Researcher: The target is shikimate kinase from Pseudomonadota: MKSKENLIFLGMMGSGKSSIGSLVAKKLQLNFIDIDNEIETELGLSIKKIFETKGENYFRKFEEKITLKKLKSKPVVISLGGGAFTNRNIRKEVIKNHLSFWLNWSDKILVNRIKNSKKRPLVSNASENEIIDLIKKRSNIYSKALYKIECDSLTKKEIVKKILNIYEAH

The starting binder is a nanobody: QVQLQESGGGLVEAGGSLRLSCLGSGLTFSYLLMGWFRQAPGKEREFVASIILSGSSTNYADSVKGRFTISRDNAKNTVYLQMSSLKPEDTAVYYCAGVSLSFVEVWGQGTQVTVSS

Modelled complex:
Amino acid sequence: MKSKENLIFLGMMGSGKSSIGSLVAKKLQLNFIDIDNEIETELGLSIKKIFETKGENYFRKFEEKITLKKLKSKPVVISLGGGAFTNRNIRKEVIKNHLSFWLNWSDKILVNRIKNSKKRPLVSNASENEIIDLIKKRSNIYSKALYKIECDSLTKKEIVKKILNIYEAH
Amino acid sequence: QVQLQESGGGLVEAGGSLRLSCLGSGLTFSYLLMGWFRQAPGKEREFVASIILSGSSTNYADSVKGRFTISRDNAKNTVYLQMSSLKPEDTAVYYCAGVSLSFVEVWGQGTQVTVSS
């Protein structure tokens, strides 16, 4: 069971994948990598600016390159961007060779977190049904992760403990 | 390169109508959610309307309900805002926005709508 090398976190906006990922990395004394931050550092532009000036196809191509490169680092904890798991090459690599964790929350909790966020005014002003549609479309792809963490009734400490228990069983 | 381009703004008399268009570039991908915001001089930008990819669900600010209709044509990668019964308080720069597959919000440059009375 040592074929899995890195811990990979994915989930919807508001799922806490970077927060939980960084805590797990601290407990394991591993480096933490947020892929979106790595992209911004490499390109010297915010994700928003990259989309506005270079477009999504450019971003997706670069995201794939950086993510696959960082997946070769061992051992490390990685938080994926929200759309990264839709990329077949990223998804196949993560599922085959790494420990992947989907941080899953109920629709109600995610809706509340998204509507209370100021990061994405369009999404936060969307109707509850529009937000639920976004969540459902993404849950189908996130469900391909090796581990689903049901987070609703858990504190951050308890979520981290569940992940560490899974890791230690490998 | 501009990813969302608004058009159709202009000067119109109170009670009149305008149709705003928002053209998305990059034909390999449809925005999951699109919408309109507006900003009047000296005011904060405010939500106007949104529509999901399928077109089956929309949302409107209370101030425009019954007067504005959002729609989308996915084959043309375009979102529309049909504005009717326009009032002077509808005067603003109207911005198109979209949410990508990555949950990144992309914004257009804006188009001016001026409603005279």

Where do they meet?

Modeller: With each chain numbered sequentially, the binder's CDR3 lies among target M13, F51, R60, R120 to V123, and R138. CDR1 and CDR2 meet the helix carrying target E130, and framework residues also touch the kinase. All structures here are modeled, so every effect on binding is a prediction, not a measurement.

Researcher: What does N59→V in CDR2 do?

Modeller: Predicted affinity is about the same. Asparagine hydrogen-bonds to the backbone of target N125 and rests against S127, while valine only grazes them. That bond seems dispensable, and the starting sequence remains the working design.

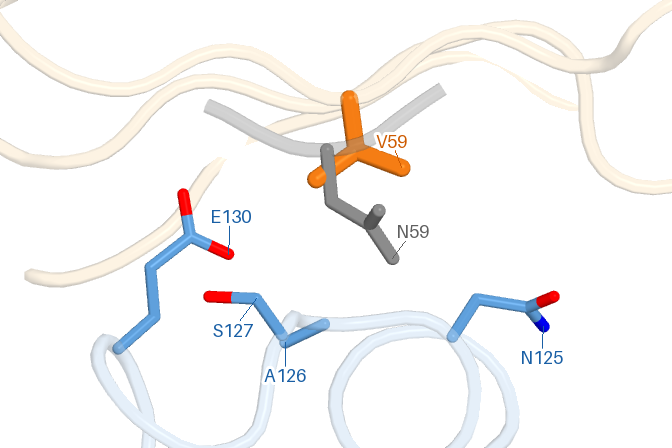
N59→V near target N125, S127 and E130, with the old side chain gray, the new one orange and target residues blue. Throughout, dashed lines are the polar contacts of just the one model drawn; some don't hold up in repeat predictions, and the text doesn't count them.

Researcher: And T28→V in CDR1?

Modeller: It ranks about level. Neither side chain makes steady contact with the target, so removing the hydroxyl probably matters little.

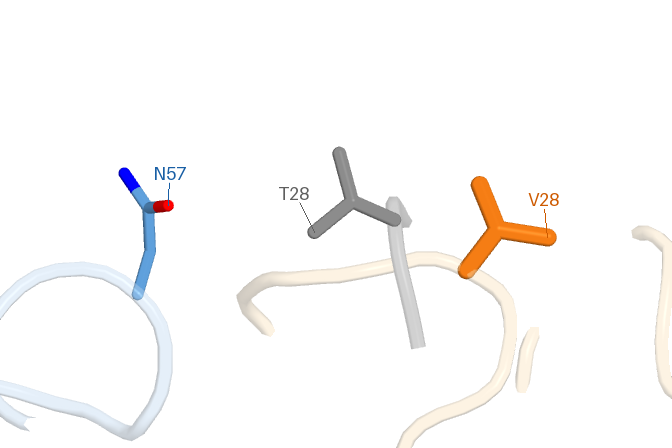
T28→V near target N57.

Researcher: What about F29→L/L101→G, in CDR1 and CDR3?

Modeller: Predicted affinity falls sharply, and the variant has no reliable placement. Glycine removes the leucine side chain that lies against target T86 and R138, and may loosen CDR3. Binder F29 has no steady target contact but could support CDR1. Either swap could be responsible.

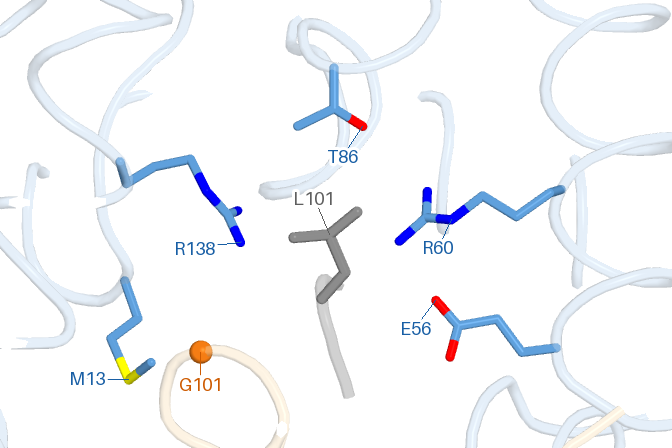
L101→G overlaid on the working design's pose, near target R60, T86 and R138.

Researcher: How does L33→F/E105→L, in the same loops, fare?

Modeller: It is far inferior by the score, with no convincing binding arrangement. Binder L33 fits against target L122, V123 and E130, while binder E105 hydrogen-bonds to the backbone of target L122 and V123. Phenylalanine may crowd that spot, and a leucine side chain cannot make those bonds, but the effects are not separated.

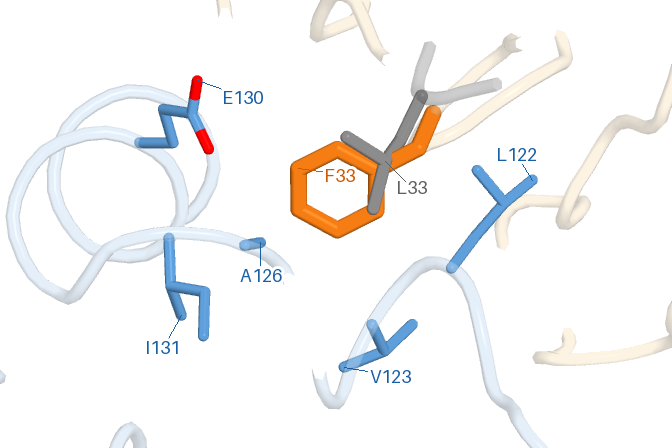
L33→F near target L122, V123 and E130.

Researcher: And F29→K alone?

Modeller: That is a large predicted loss, leaving the binder's position uncertain. Target contacts do not explain it. Possibly the phenylalanine anchors CDR1 in the nanobody's core, where a charge would fit poorly.

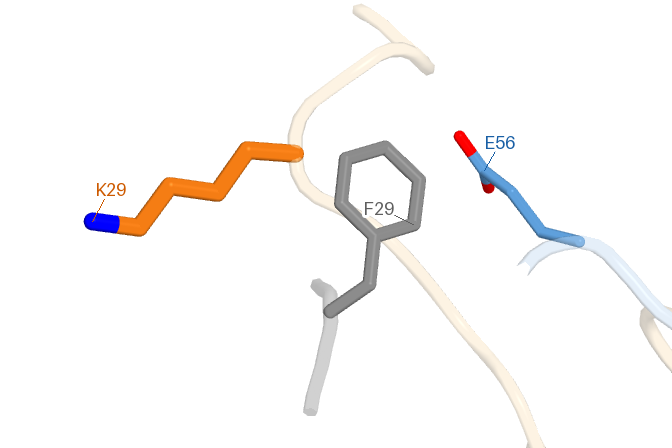
F29→K overlaid on the working design's pose, near target E56.

Researcher: What happens with F103→E in CDR3?

Modeller: Predicted affinity holds roughly steady, so phenylalanine stays. Its ring touches target M12, M13, R120, L134 and R138. Glutamate gives up some of that packing for a salt bridge with target R138 and a hydrogen bond to the M13 backbone, apparently an even trade.

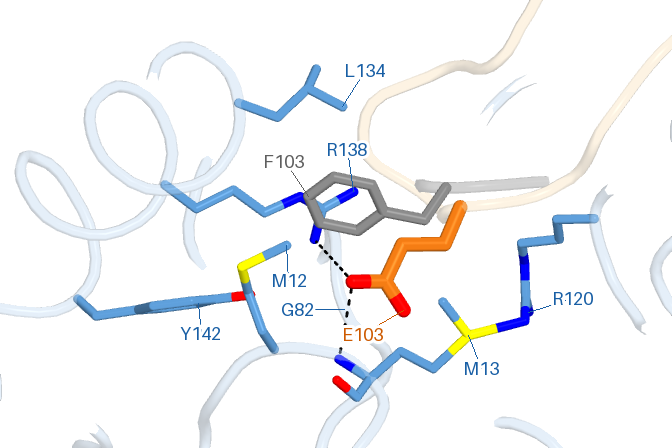
F103→E near target M13, R120 and R138.

Researcher: And V99→W, also in CDR3?

Modeller: The variant ranks lower. Valine sits against target L122 and V123; tryptophan leaves L122 and reaches M13, I114, R120 and L134. Binder Q1 and Q3 lose some of their original contacts, suggesting that the bulky ring shifts how the nanobody sits.

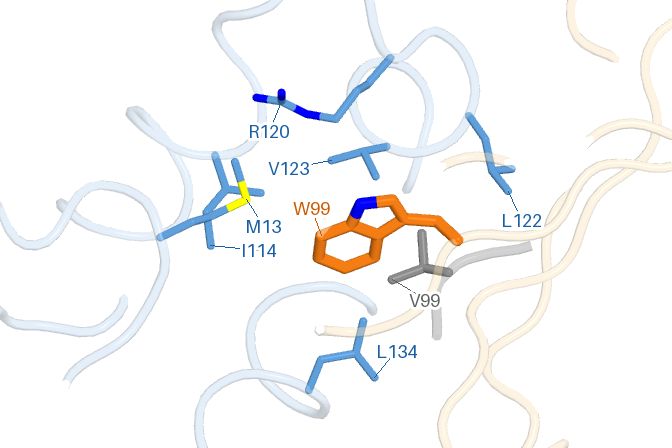
V99→W near target M13, I114, V123 and L134.

Researcher: What does S50→T in CDR2 give?

Modeller: Predicted affinity is much lower, and no dependable complex emerges. Serine hydrogen-bonds to target E130. Threonine keeps a hydroxyl, so its extra methyl may be crowding the base of the loop.

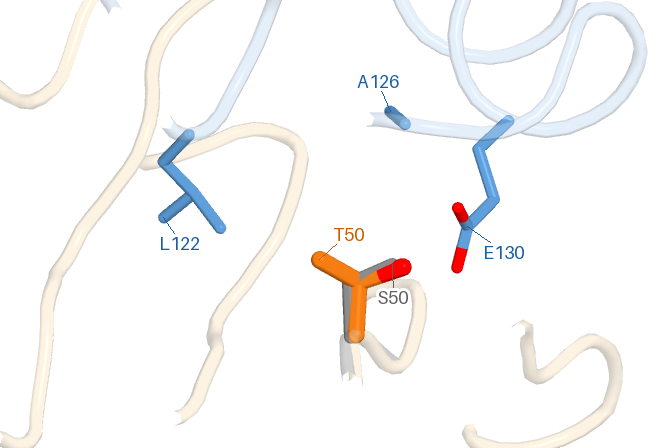
S50→T overlaid on the working design's pose, near target L122, A126 and E130.

Researcher: How about T28→Y/I52→R, across CDR1 and CDR2?

Modeller: The pair is a predicted loss. Tyrosine only brushes target N57. Arginine retains isoleucine's contact with target E130 and adds a salt bridge to D133, but the hydrogen bond to E130 passes from binder S50 to S57, and nearby packing is lost. That rearrangement may outweigh the bridge, though neither swap is isolated here.

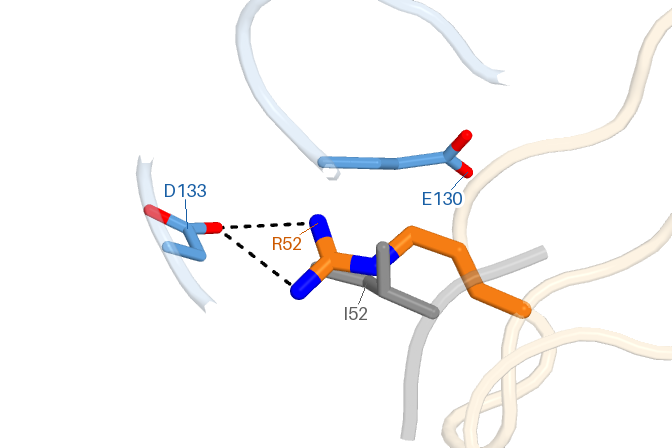
I52→R near target E130 and D133.

Researcher: And F103→D in CDR3?

Modeller: Predicted affinity rises, and this becomes the working design. Like glutamate, aspartate exchanges ring packing for a salt bridge with target R138 and a bond to the M13 backbone, keeping its own backbone bond to target R120. The backbone of binder S100 also gains a bond to target R138. The shorter acid may let the loop settle more closely.

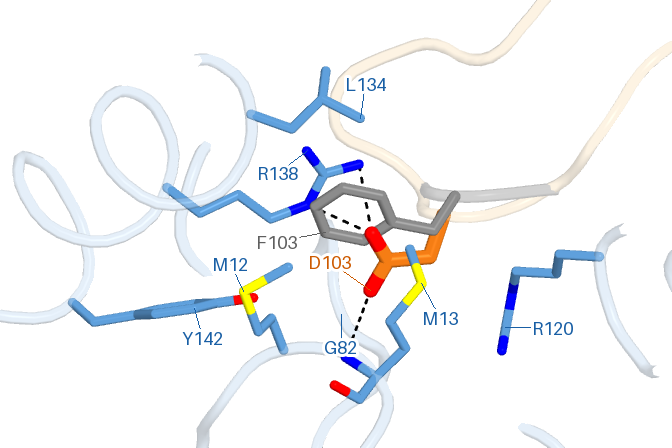
F103→D near target M13, R120 and R138.

Researcher: What comes of adding S57→Y/L101→E, in CDR2 and CDR3?

Modeller: The variant is superior by the score, and both swaps carry forward. Tyrosine rests on target N129, which serine hardly reaches. Glutamate gives up leucine's packing against target T86 and R138 for a salt bridge with R60. Both are plausible contributors, and neither can take the credit alone.

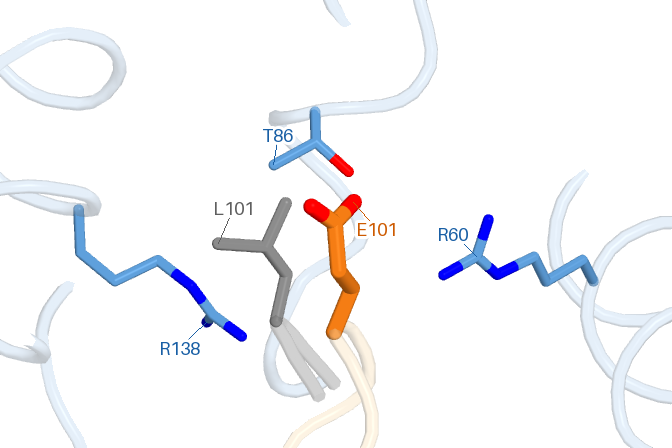
L101→E near target R60, T86 and R138.

Researcher: And L32→E in CDR1?

Modeller: It brings a predicted gain and joins the working design. Glutamate preserves leucine's contact with target L134 and forms a salt bridge with K137, apparently outweighing repulsion from target D133 nearby. Binder L27 and Y31 also pick up contacts with target E56.

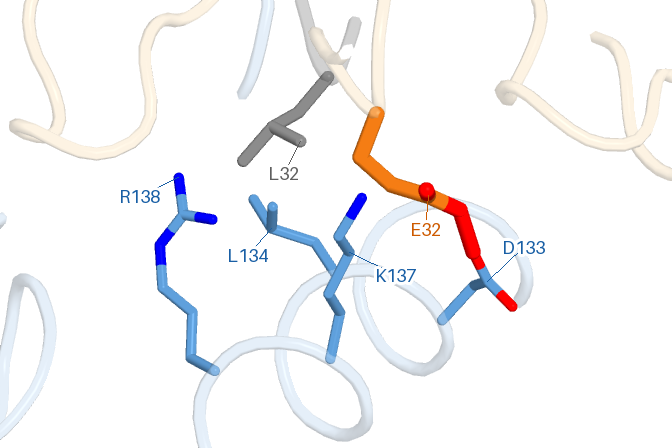
L32→E near target D133, L134 and K137.

Researcher: What does I52→R do by itself on this design?

Modeller: Predicted affinity falls, so isoleucine stays. It already touches target E130 and D133. Arginine adds a salt bridge to D133 and contact with L134, but binder Y31 loses its hold on target E56. The new charge pair may not repay that disturbance.

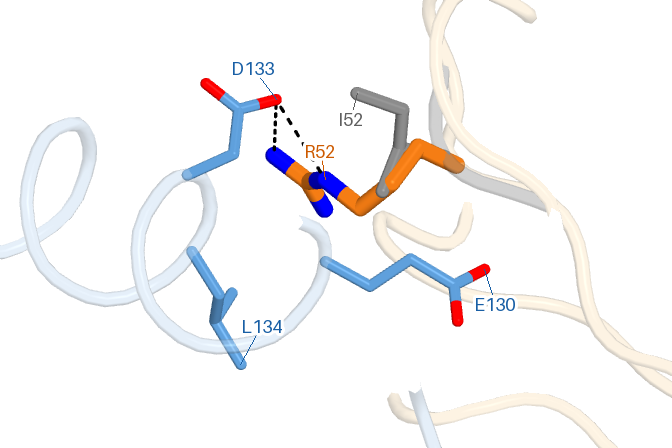
I52→R near target E130, D133 and L134.

Researcher: And V99→L in CDR3?

Modeller: The ranking is essentially unchanged, and valine is retained. Leucine keeps the contact with target V123 and reaches L134, while CDR1 loses packing against target E56. Modest extra bulk seems tolerable here, unlike tryptophan's ring.

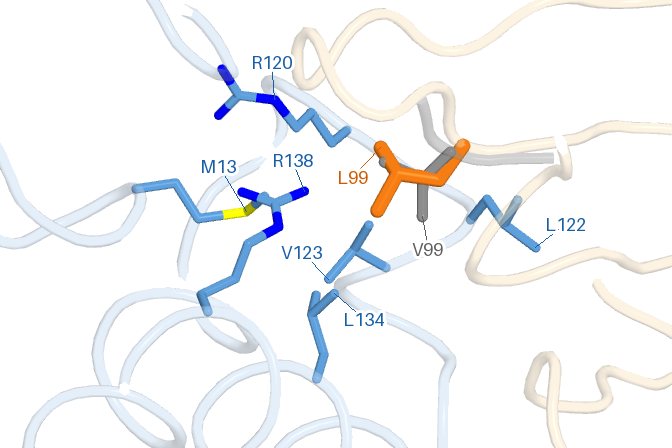
V99→L near target V123 and L134.

Researcher: What about S102→I in the same loop?

Modeller: It ranks lower and is not kept. Serine lightly touches target F51, F59 and G83, and isoleucine packs against them, but binder L27 and Y31 let go of target E56. Filling this space may tilt CDR1 away.

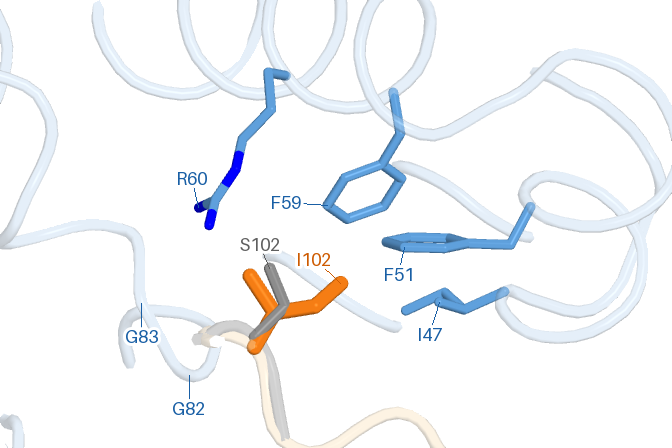
S102→I near target F51, F59 and G83.

Researcher: Which design is best overall?

Modeller: The one carrying L32→E/S57→Y/L101→E/F103→D, with far higher predicted affinity than the start and a confidently modeled interface.

Its sequence is: QVQLQESGGGLVEAGGSLRLSCLGSGLTFSYELMGWFRQAPGKEREFVASIILSGSYTNYADSVKGRFTISRDNAKNTVYLQMSSLKPEDTAVYYCAGVSESDVEVWGQGTQVTVSS

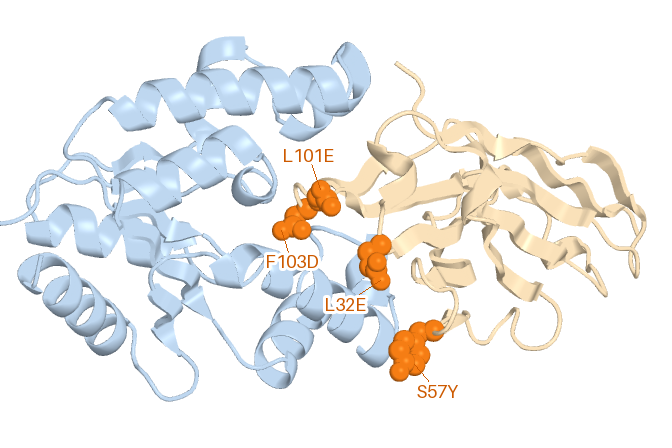
The final complex, with the target pale blue, the binder pale orange and side chains that differ from the start as orange spheres.

Researcher: What does this target want from a binder?

Modeller: The predictions favor acids facing its basic residues: a short aspartate at binder 103 for target R138, and glutamate at 32 for target K137. Glutamate at 101, facing target R60, is favored together with tyrosine at 57.

They also favor keeping binder L33 and E105 against target L122 and V123, though these are only changed as a pair. Binder F37 supplies hydrophobic packing on target P121 and L122, as binder V104 and V106 do on target F51, but none is varied.

Elsewhere on the binder, the predictions favor phenylalanine at 29, small serines at 50 and 102, isoleucine at 52 and a modest aliphatic side chain at 99. They argue against lysine at 29, threonine at 50, arginine at 52, tryptophan at 99 and isoleucine at 102, even where the larger side chain adds local contacts.